The target is the flagellar protein FliJ from Comamonadaceae. The binding site is a helical surface that mixes aromatic and aliphatic side chains with polar and charged ones.

Target sequence: MTAHKSILLAIDLAAAQREQAQAQLQKARQTDAHAQGQMQQLQDYLQETEQRWMKGAQASTSPELLHHHYQFTTRLNQAMALQSGVLQGSRARVEAAQQHLLSVEIRLASFKKLLANRRATQVDIERRREQRQTDEFANLQTQRRQRIQAENGL

Starting 70-residue minibinder: MDESDKIVILELEDIVENGSEIPDLEDLELAYRFFKKFYESNKKYTPEYAKKMKKLIKELKKNIDEKKKQ

Co-folded model of the target and the binder:
Amino acid sequence: MTAHKSILLAIDLAAAQREQAQAQLQKARQTDAHAQGQMQQLQDYLQETEQRWMKGAQASTSPELLHHHYQFTTRLNQAMALQSGVLQGSRARVEAAQQHLLSVEIRLASFKKLLANRRATQVDIERRREQRQTDEFANLQTQRRQRIQAENGL
Amino acid sequence: MDESDKIVILELEDIVENGSEIPDLEDLELAYRFFKKFYESNKKYTPEYAKKMKKLIKELKKNIDEKKKQ
């Protein structure tokens, strides 16, 4: 129990770090999901805008109207390109948070394995000590019997 | 405020400020519908985002109403 105090403290610290890493991952995933949703809404907006203008172009198109459409869609595509960069960043942060959580989990598992190994070693030490005490008692009984037999003539 | 939210706000600000350069009422009504959708999807994330979006959407609606009087 108290003989393993440093390992138990390491396990407690690693477990707290694991909870912190899980919270960081959850926050990163929420941010990524938010950015993904906004990208989808921008894509839907662009698609509907383009479909409307394609129908209008079939009916009647002037160079002035085509220029305004081009300027509008160019700005919307620029917003989508910026959003794509945000998504790339948020996905990288999710991946980094996943790797950090994995590293903390490996360390926690390593400390738990070390504790289990030391407990098993302690059980073996106590078992061997008990066996020696049993053997020593048996040896004393054997020596006593041998001495008695030698004193009786033989 | 999230970088994703800033991008959406900048696009809406551009439409509100330059709305007179958009020649078609249907384009303004389309923008109004989609930016309301952006607002409803995201209003719980930050009070700053919600406040800015609500103000800009209200101004866009005002521009639409003024254009309808023509």

The binder's first helix runs along target residues Phe72 to Val86, while its second helix and the flanking loops cover mainly His34 to Arg52. Every structure and outcome described here is computed, and none has been measured. Each variant is made from, and compared with, the best design so far, called the template. Changes are always in the binder.

## Variant 1

Ile7→Glu/Asp27→Glu alters a first-helix residue lying against target Ala79, Leu82 and Gln83, and a second-helix salt bridge to target Arg52. The variant scores below the starting design and has no reliable pose. A charge on that largely nonpolar patch is a plausible cost, though the longer acid at 27 may contribute.

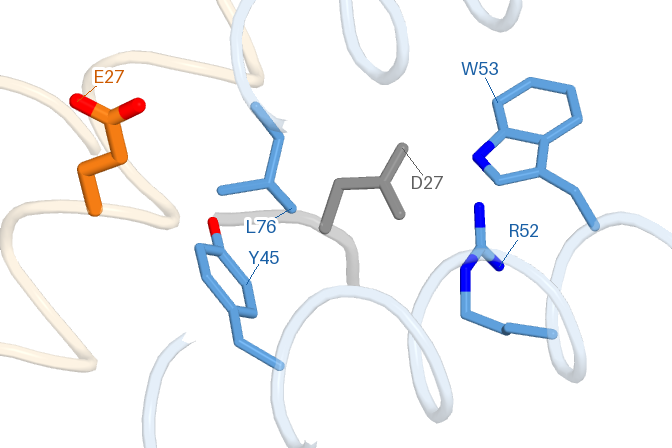
Asp27→Glu, overlaid on the template's pose near target Tyr45 and Arg52, with the old side chain gray, the new one orange and target residues blue. Here and below, any dashes link polar atoms that lie close in one sampled model; the text counts only contacts that most of the models share.

## Variant 2

Glu3→Met/Ser4→Met changes the start of the first helix, where Glu3 touches target Val86 and Ser4 hydrogen-bonds to target Gln38 and Gln83. The pair is predicted to be strongly advantageous, and the variant becomes the template.

Met3 rests on target Leu82, and Met4 on Ala79, Leu82 and Gln83. Binder Ile7 shifts from Leu82 toward target Arg75, with which binder Glu11 gains a salt bridge. Covering the nonpolar patch with flexible hydrophobic side chains probably explains the gain.

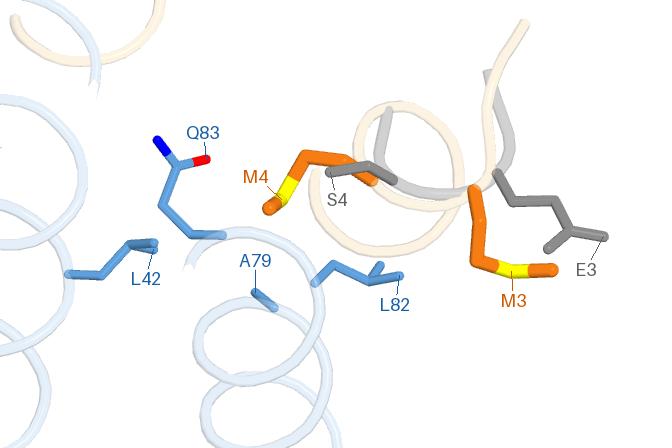
Glu3→Met/Ser4→Met near target Ala79, Leu82 and Gln83, with the earlier binder overlaid on the variant's pose.

## Variant 3

Glu26→Asp/Phe34→Met/Phe38→Tyr modifies the second helix. Glu26 pairs with target Arg52, Phe34 covers target Gln41, Leu42 and Tyr45, and Phe38 covers target Gln38, Gln41 and Leu42. The variant falls far behind in the prediction, with no dependable placement. The surface around Leu42 may prefer plain phenyl rings, but the shortened acid could also matter.

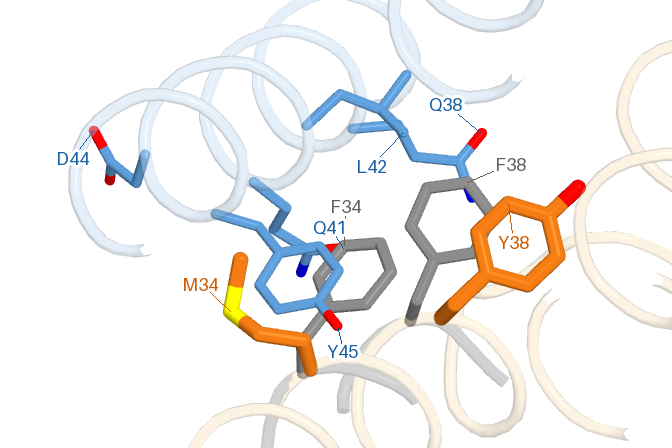
Phe34→Met/Phe38→Tyr, overlaid on the template's pose near target Gln38, Gln41, Leu42 and Tyr45.

## Variant 4

Glu11→Thr/Asp14→Ser removes first-helix acids that both pair with target Arg75. Glu11 also touches target Phe72, and Asp14 hydrogen-bonds to target His68. This variant scores below the template. Thr11 keeps only Phe72, and Ser14 grazes Gln71 and Arg75. Reduced coverage of Arg75, or threonine's poor fit to helices, may be responsible.

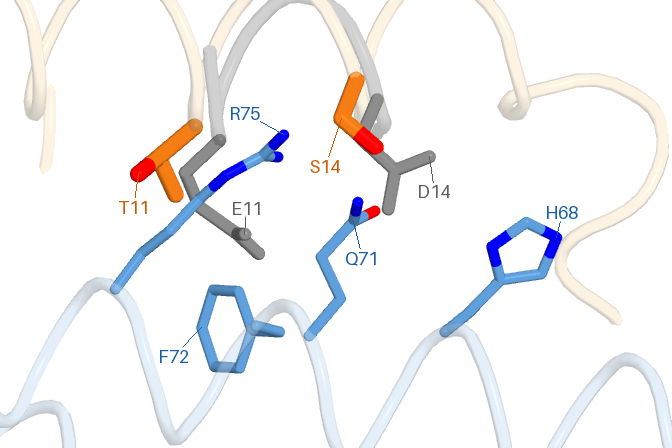
Glu11→Thr/Asp14→Ser beside target His68, Phe72 and Arg75.

## Variant 5

In Asn18→Pro/Glu26→Tyr/Leu30→Pro, the original residues contact target His68, Arg52, and Tyr45 with Glu48, respectively. The combination is predicted to be severely damaging, and its pose is uncertain. Proline cannot donate a backbone hydrogen bond, so placing one in each binding helix likely distorts both.

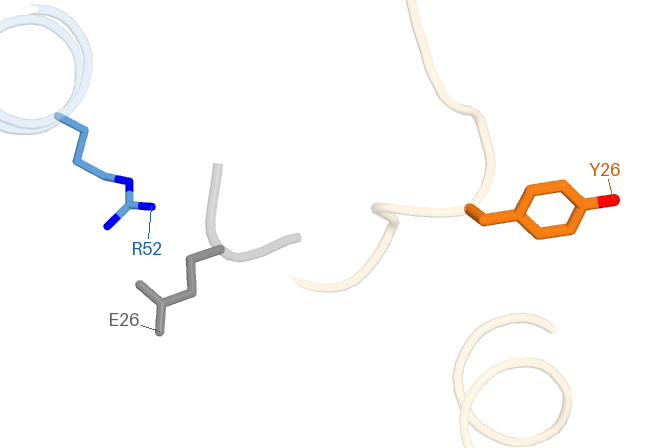
Glu26→Tyr, overlaid on the template's pose beside target Arg52.

## Variant 6

Leu30→Phe/Ala31→Leu/Phe35→Asn reworks the second helix around target Tyr45. Leu30 lies on that ring and on Glu48, Ala31 brushes the ring, and Phe35 rests against it. The variant scores far below the template and yields no trustworthy complex. Extra bulk at 30 and 31 may crowd Tyr45, while asparagine gives up hydrophobic surface.

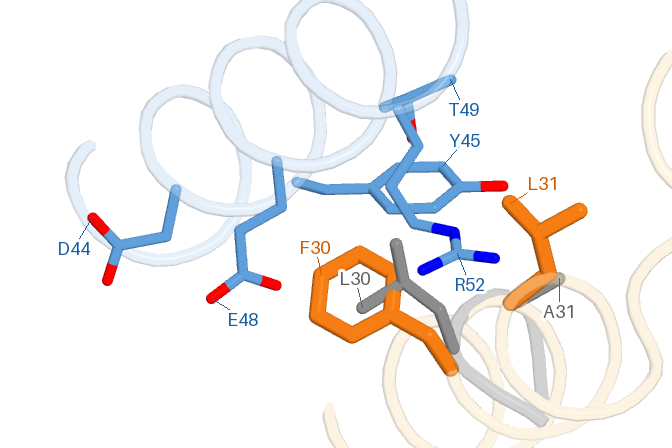
Leu30→Phe/Ala31→Leu, overlaid on the template's pose near target Tyr45, Glu48 and Arg52.

## Variant 7

Asp14→Tyr/Asp27→Tyr/Ala31→Val enlarges the acids paired with target Arg75 and Arg52, along with the alanine beside target Tyr45. It comes out behind in the prediction.

Tyr14 reaches target Leu65 and His68, Tyr27 lies on Arg52 without a salt bridge, and Val31 meets Tyr45. The binder shifts, and its Glu11 loses Arg75, suggesting that the larger side chains do not fit the earlier arrangement.

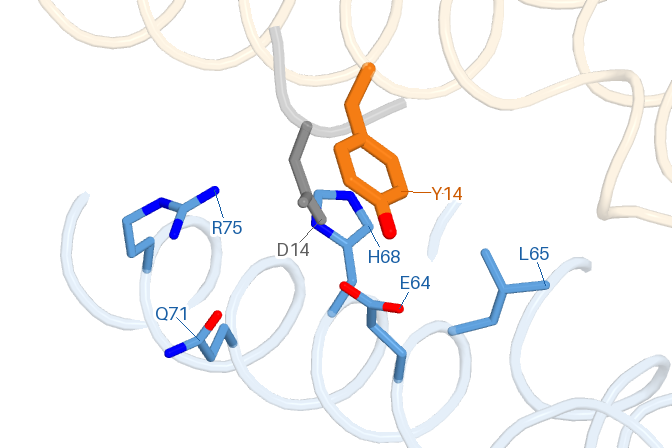
Asp14→Tyr near target Leu65, His68 and Arg75.

## Variant 8

Ile7→Met/Leu10→Trp/Glu26→Val replaces first-helix residues that lie against target Arg75, with Ile7 also touching Gln78, and an acid paired with target Arg52. The result is far below the template, without a credible pose. Tryptophan may be too large beside Arg75, although either other change could be the cause.

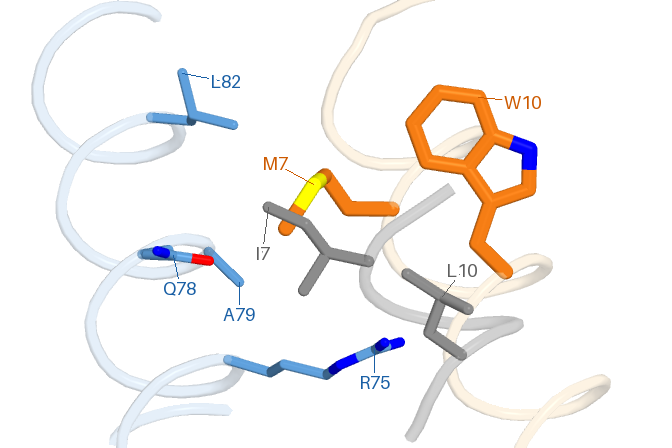
Ile7→Met/Leu10→Trp near target Arg75, Gln78 and Ala79.

## Variant 9

Met4→Ala/Asn18→Gly trims both ends of the first helix, where Met4 covers target Ala79, Leu82 and Gln83 and Asn18 touches target His68. The prediction puts this variant far behind. Ala4 keeps the same neighbors, Gly18 makes no stable contact, and binder Phe35 leaves target Tyr45. Thinner coverage of the Leu82 patch and loss of the His68 contact are both plausible costs.

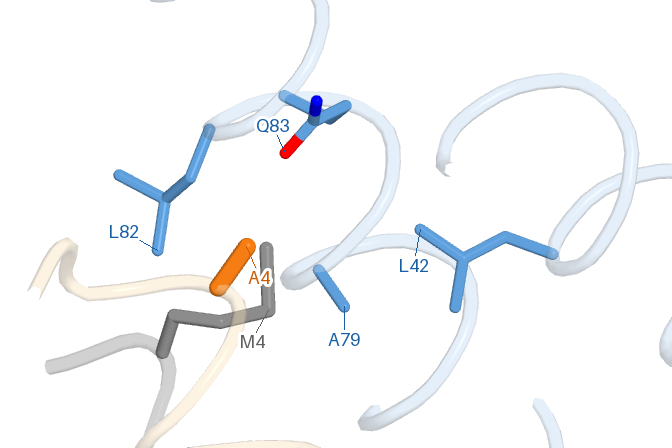
Met4→Ala beside target Ala79, Leu82 and Gln83.

## Variant 10

Leu30→Met/Phe35→Tyr makes conservative replacements of second-helix residues that both touch target Tyr45. They are predicted to be highly damaging. Met30 leaves Tyr45 for target Glu48, Thr49 and Arg52, while Tyr35 stays on the ring. Binder Glu11 also loses its salt bridge to target Arg75. Leucine's branched shape may suit Tyr45 better, but the added hydroxyl at 35 is not ruled out.

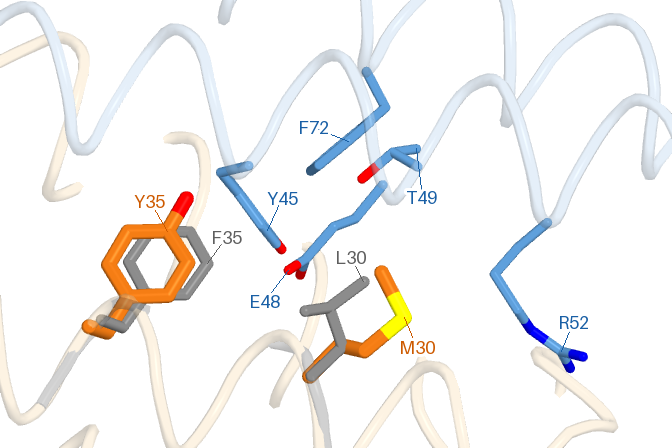
Leu30→Met/Phe35→Tyr near target Tyr45, Glu48, Thr49 and Arg52.

## Variant 11

Glu11→Val/Ile22→Glu changes the acid lying on target Phe72 and Arg75, and a loop residue with no consistent target contact. The variant scores far below the template and cannot be placed reliably. Valine, like threonine, is β-branched and may sit poorly at this helical position. Alternatively, Ile22 may support the binder's own fold.

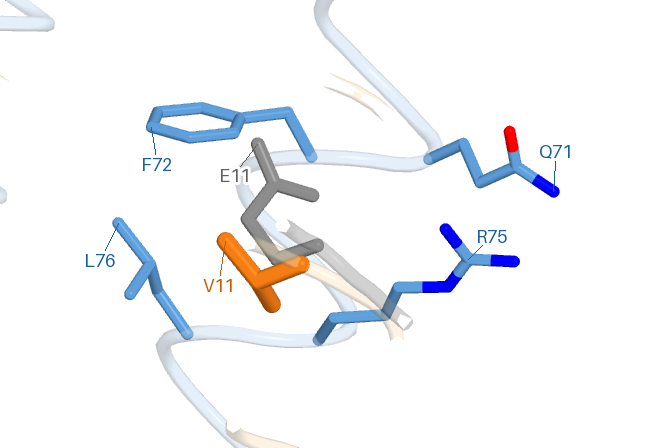
Glu11→Val beside target Phe72 and Arg75.

## Variant 12

Ile15→Ala/Glu26→Ala shortens a first-helix residue that only skims target Tyr45, and the second-helix acid paired with target Arg52. A large loss is predicted, and no clear pose emerges. The earlier contacts do not readily explain so large a drop; Ile15 may help hold the binder's helices together.

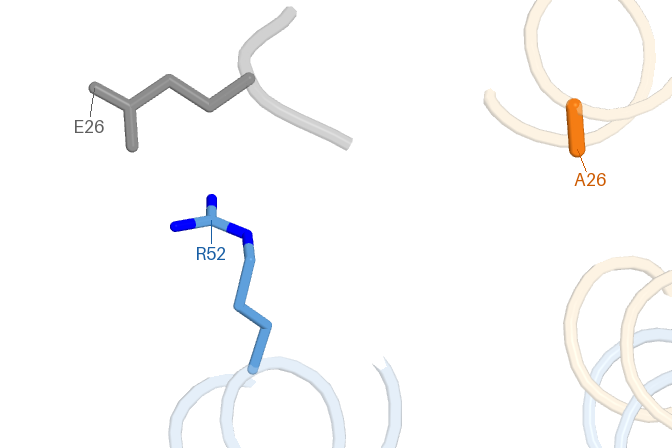
Glu26→Ala, overlaid on the template's pose beside target Arg52.

## Variant 13

Ala31→Ile/Phe38→Gly adds bulk at the edge of target Tyr45 and removes the ring covering target Gln38, Gln41 and Leu42. The variant comes out far behind, with its placement unresolved. Glycine would leave that patch uncovered and loosen the second helix, while isoleucine may crowd Tyr45.

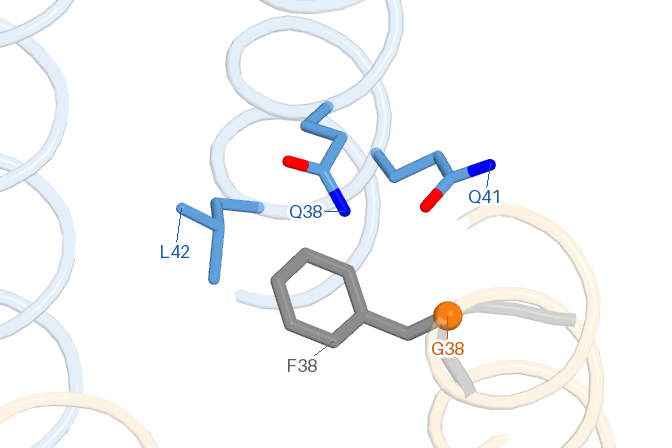
Phe38→Gly, overlaid on the template's pose near target Gln38, Gln41 and Leu42.

## Variant 14

Ile7→Met/Asp14→Ala/Glu21→Ala spans the first helix. Ile7 touches target Arg75 and Gln78, Asp14 pairs with Arg75, and both acids hydrogen-bond to target His68. The variant scores far below the template.

Met7 keeps the same partners, Ala14 is almost clear of Arg75, and Ala21 rests on His68. The lost polar bonds or methionine's different shape could contribute, but the contacts single out no cause.

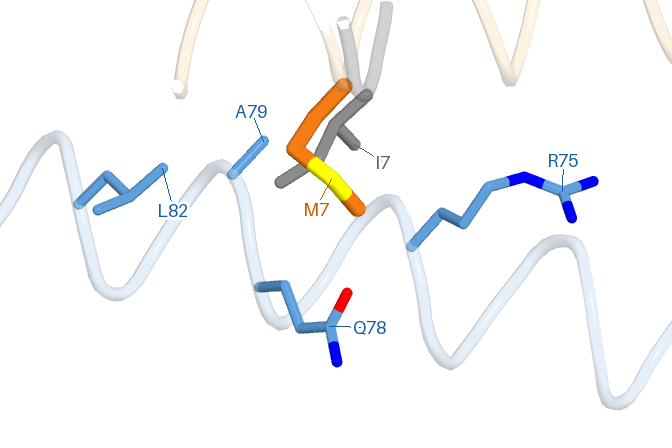
Ile7→Met near target Arg75 and Gln78.

## Variant 15

Asp27→Tyr/Phe34→Gly/Asn42→Gln alters a salt bridge to target Arg52, the ring on target Gln41, Leu42 and Tyr45, and a loop residue loosely touching target His34 and Gln38. The set is predicted to be very damaging and gives no reliable pose. Deleting a central aromatic side chain is a likely contributor.

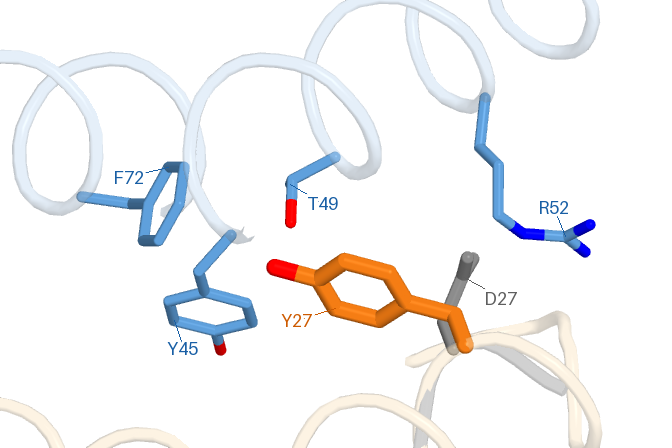
Asp27→Tyr, overlaid on the template's pose near target Tyr45 and Arg52.

## Variant 16

Met3→Lys/Glu11→Ala changes the first-helix methionine on target Leu82 and the acid that touches target Phe72 and pairs with Arg75. This variant comes out ahead in the prediction and becomes the template.

Lys3 only brushes Leu82, Ala11 touches both Phe72 and Arg75, and binder Phe35 moves from target Tyr45 to Phe72. A small, helix-favoring residue may fit position 11 best, and its salt bridge appears dispensable. The result also hints that Met4 mattered more than Met3 in variant 2.

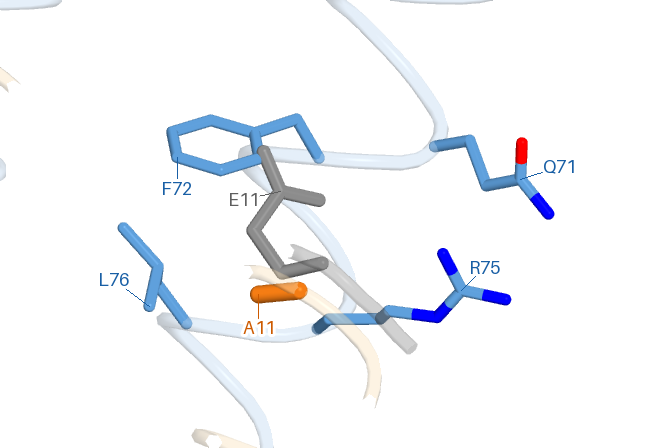
Glu11→Ala beside target Phe72 and Arg75.

## Variant 17

Leu10→Met/Glu21→Lys/Lys44→Tyr involves a first-helix contact with target Arg75, an acid just within reach of target Glu64 and Leu65, and a loop residue with no persistent contact. The variant scores above the template and replaces it.

Met10 stays on Arg75, Lys21 forms a salt bridge with Glu64, and Tyr44 lies against target His34. Binder Asp14 regains its pairing with Arg75 and Lys43 reaches His34, while binder Asn42 loses its hydrogen bonds. Turning charge repulsion into attraction and adding a ring beside His34 could both help.

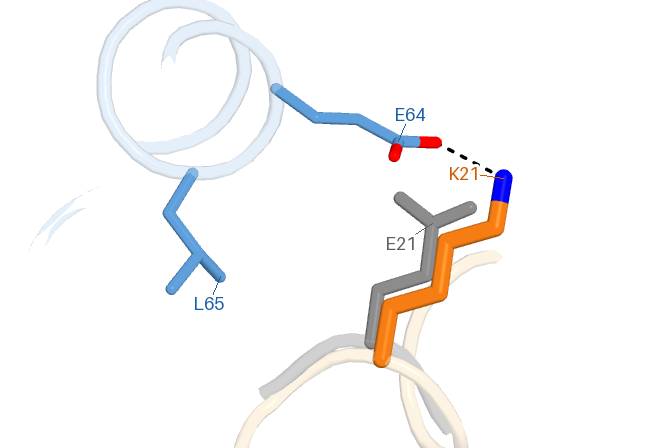
Glu21→Lys beside target Glu64 and Leu65.

## Variant 18

Leu30→His/Phe38→His places polar rings in the second helix, where Leu30 covers target Tyr45 and Glu48 and Phe38 covers target Gln38, Gln41 and Leu42. The pair is predicted to be strongly damaging. His30 stays on Tyr45 and hydrogen-bonds to Glu48, while His38 bonds to both glutamines but loses Leu42. The new bonds apparently do not repay the loss of hydrophobic packing.

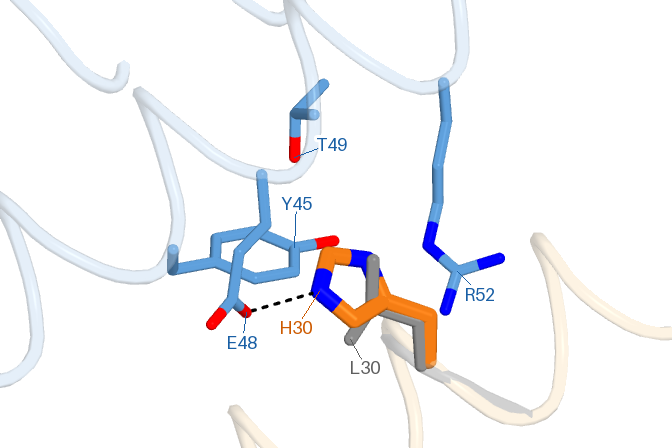
Leu30→His near target Tyr45, Glu48 and Arg52.

## Variant 19

Asp14→Gly/Asp24→Pro removes a first-helix salt bridge to target Arg75 and a loop salt bridge to target Arg52. The changes are predicted to be tolerated, with about the same result as the template, which is retained.

Gly14 makes only glancing contacts and Pro24 no steady ones. Binder Lys21 and Glu26 also lose their salt bridges, but binder Ile22 settles on target Glu64 and Leu65, and Pro23 on His68. This loop packing may offset the lost charge pairs.

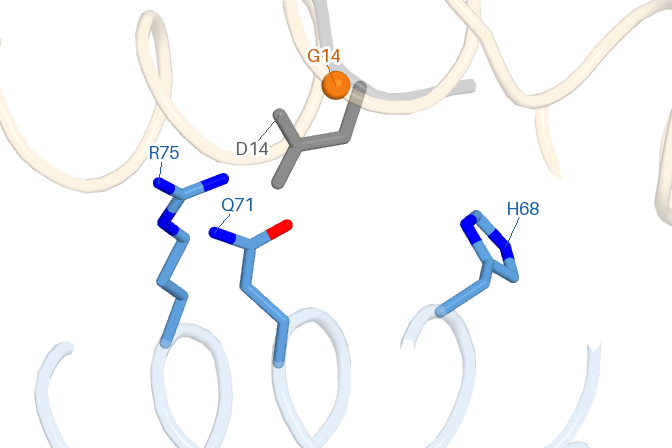
Asp14→Gly near target His68, Gln71 and Arg75.

## Final design and interface preferences

The best design is variant 17, which carries Glu3→Lys/Ser4→Met/Leu10→Met/Glu11→Ala/Glu21→Lys/Lys44→Tyr. It scores far above the starting design, and its interface is predicted with confidence.

Final sequence: MDKMDKIVIMALEDIVENGSKIPDLEDLELAYRFFKKFYESNKYYTPEYAKKMKKLIKELKKNIDEKKKQ

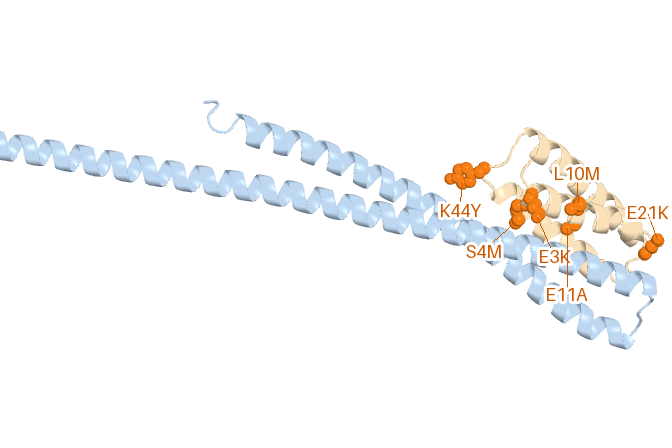
The final complex, with the target pale blue, the binder pale orange and side chains that differ from the start as orange spheres.

Because every variant combines changes, preferences at single positions are inferences. On the binder's first helix, the predictions favor a sizable hydrophobic residue, Met4, over target Ala79 and Leu82, Ile7 and Met10 along target Arg75, and a small Ala11 against target Phe72. On the second helix, they favor Leu30 on target Tyr45, Phe34 and Phe38 around target Leu42, and Phe35 on Phe72, with position 31 kept small.

At the edges, the favored design places Lys21 opposite target Glu64, Asn18 on target His68 and Tyr44 beside target His34. Acids at binder positions 26 and 27 complement target Arg52, and every variant replacing either scores lower. Salt bridges nevertheless appear less critical than packing, since those from positions 11, 14, 21, 24 and 26 can be lost without a net predicted penalty.

The predictions disfavor proline within the binding helices, β-branched residues at 11, added bulk at 31, and replacement of Ile7, Leu30, Phe34, Phe35 or Phe38, even by similar residues or ones that add hydrogen bonds.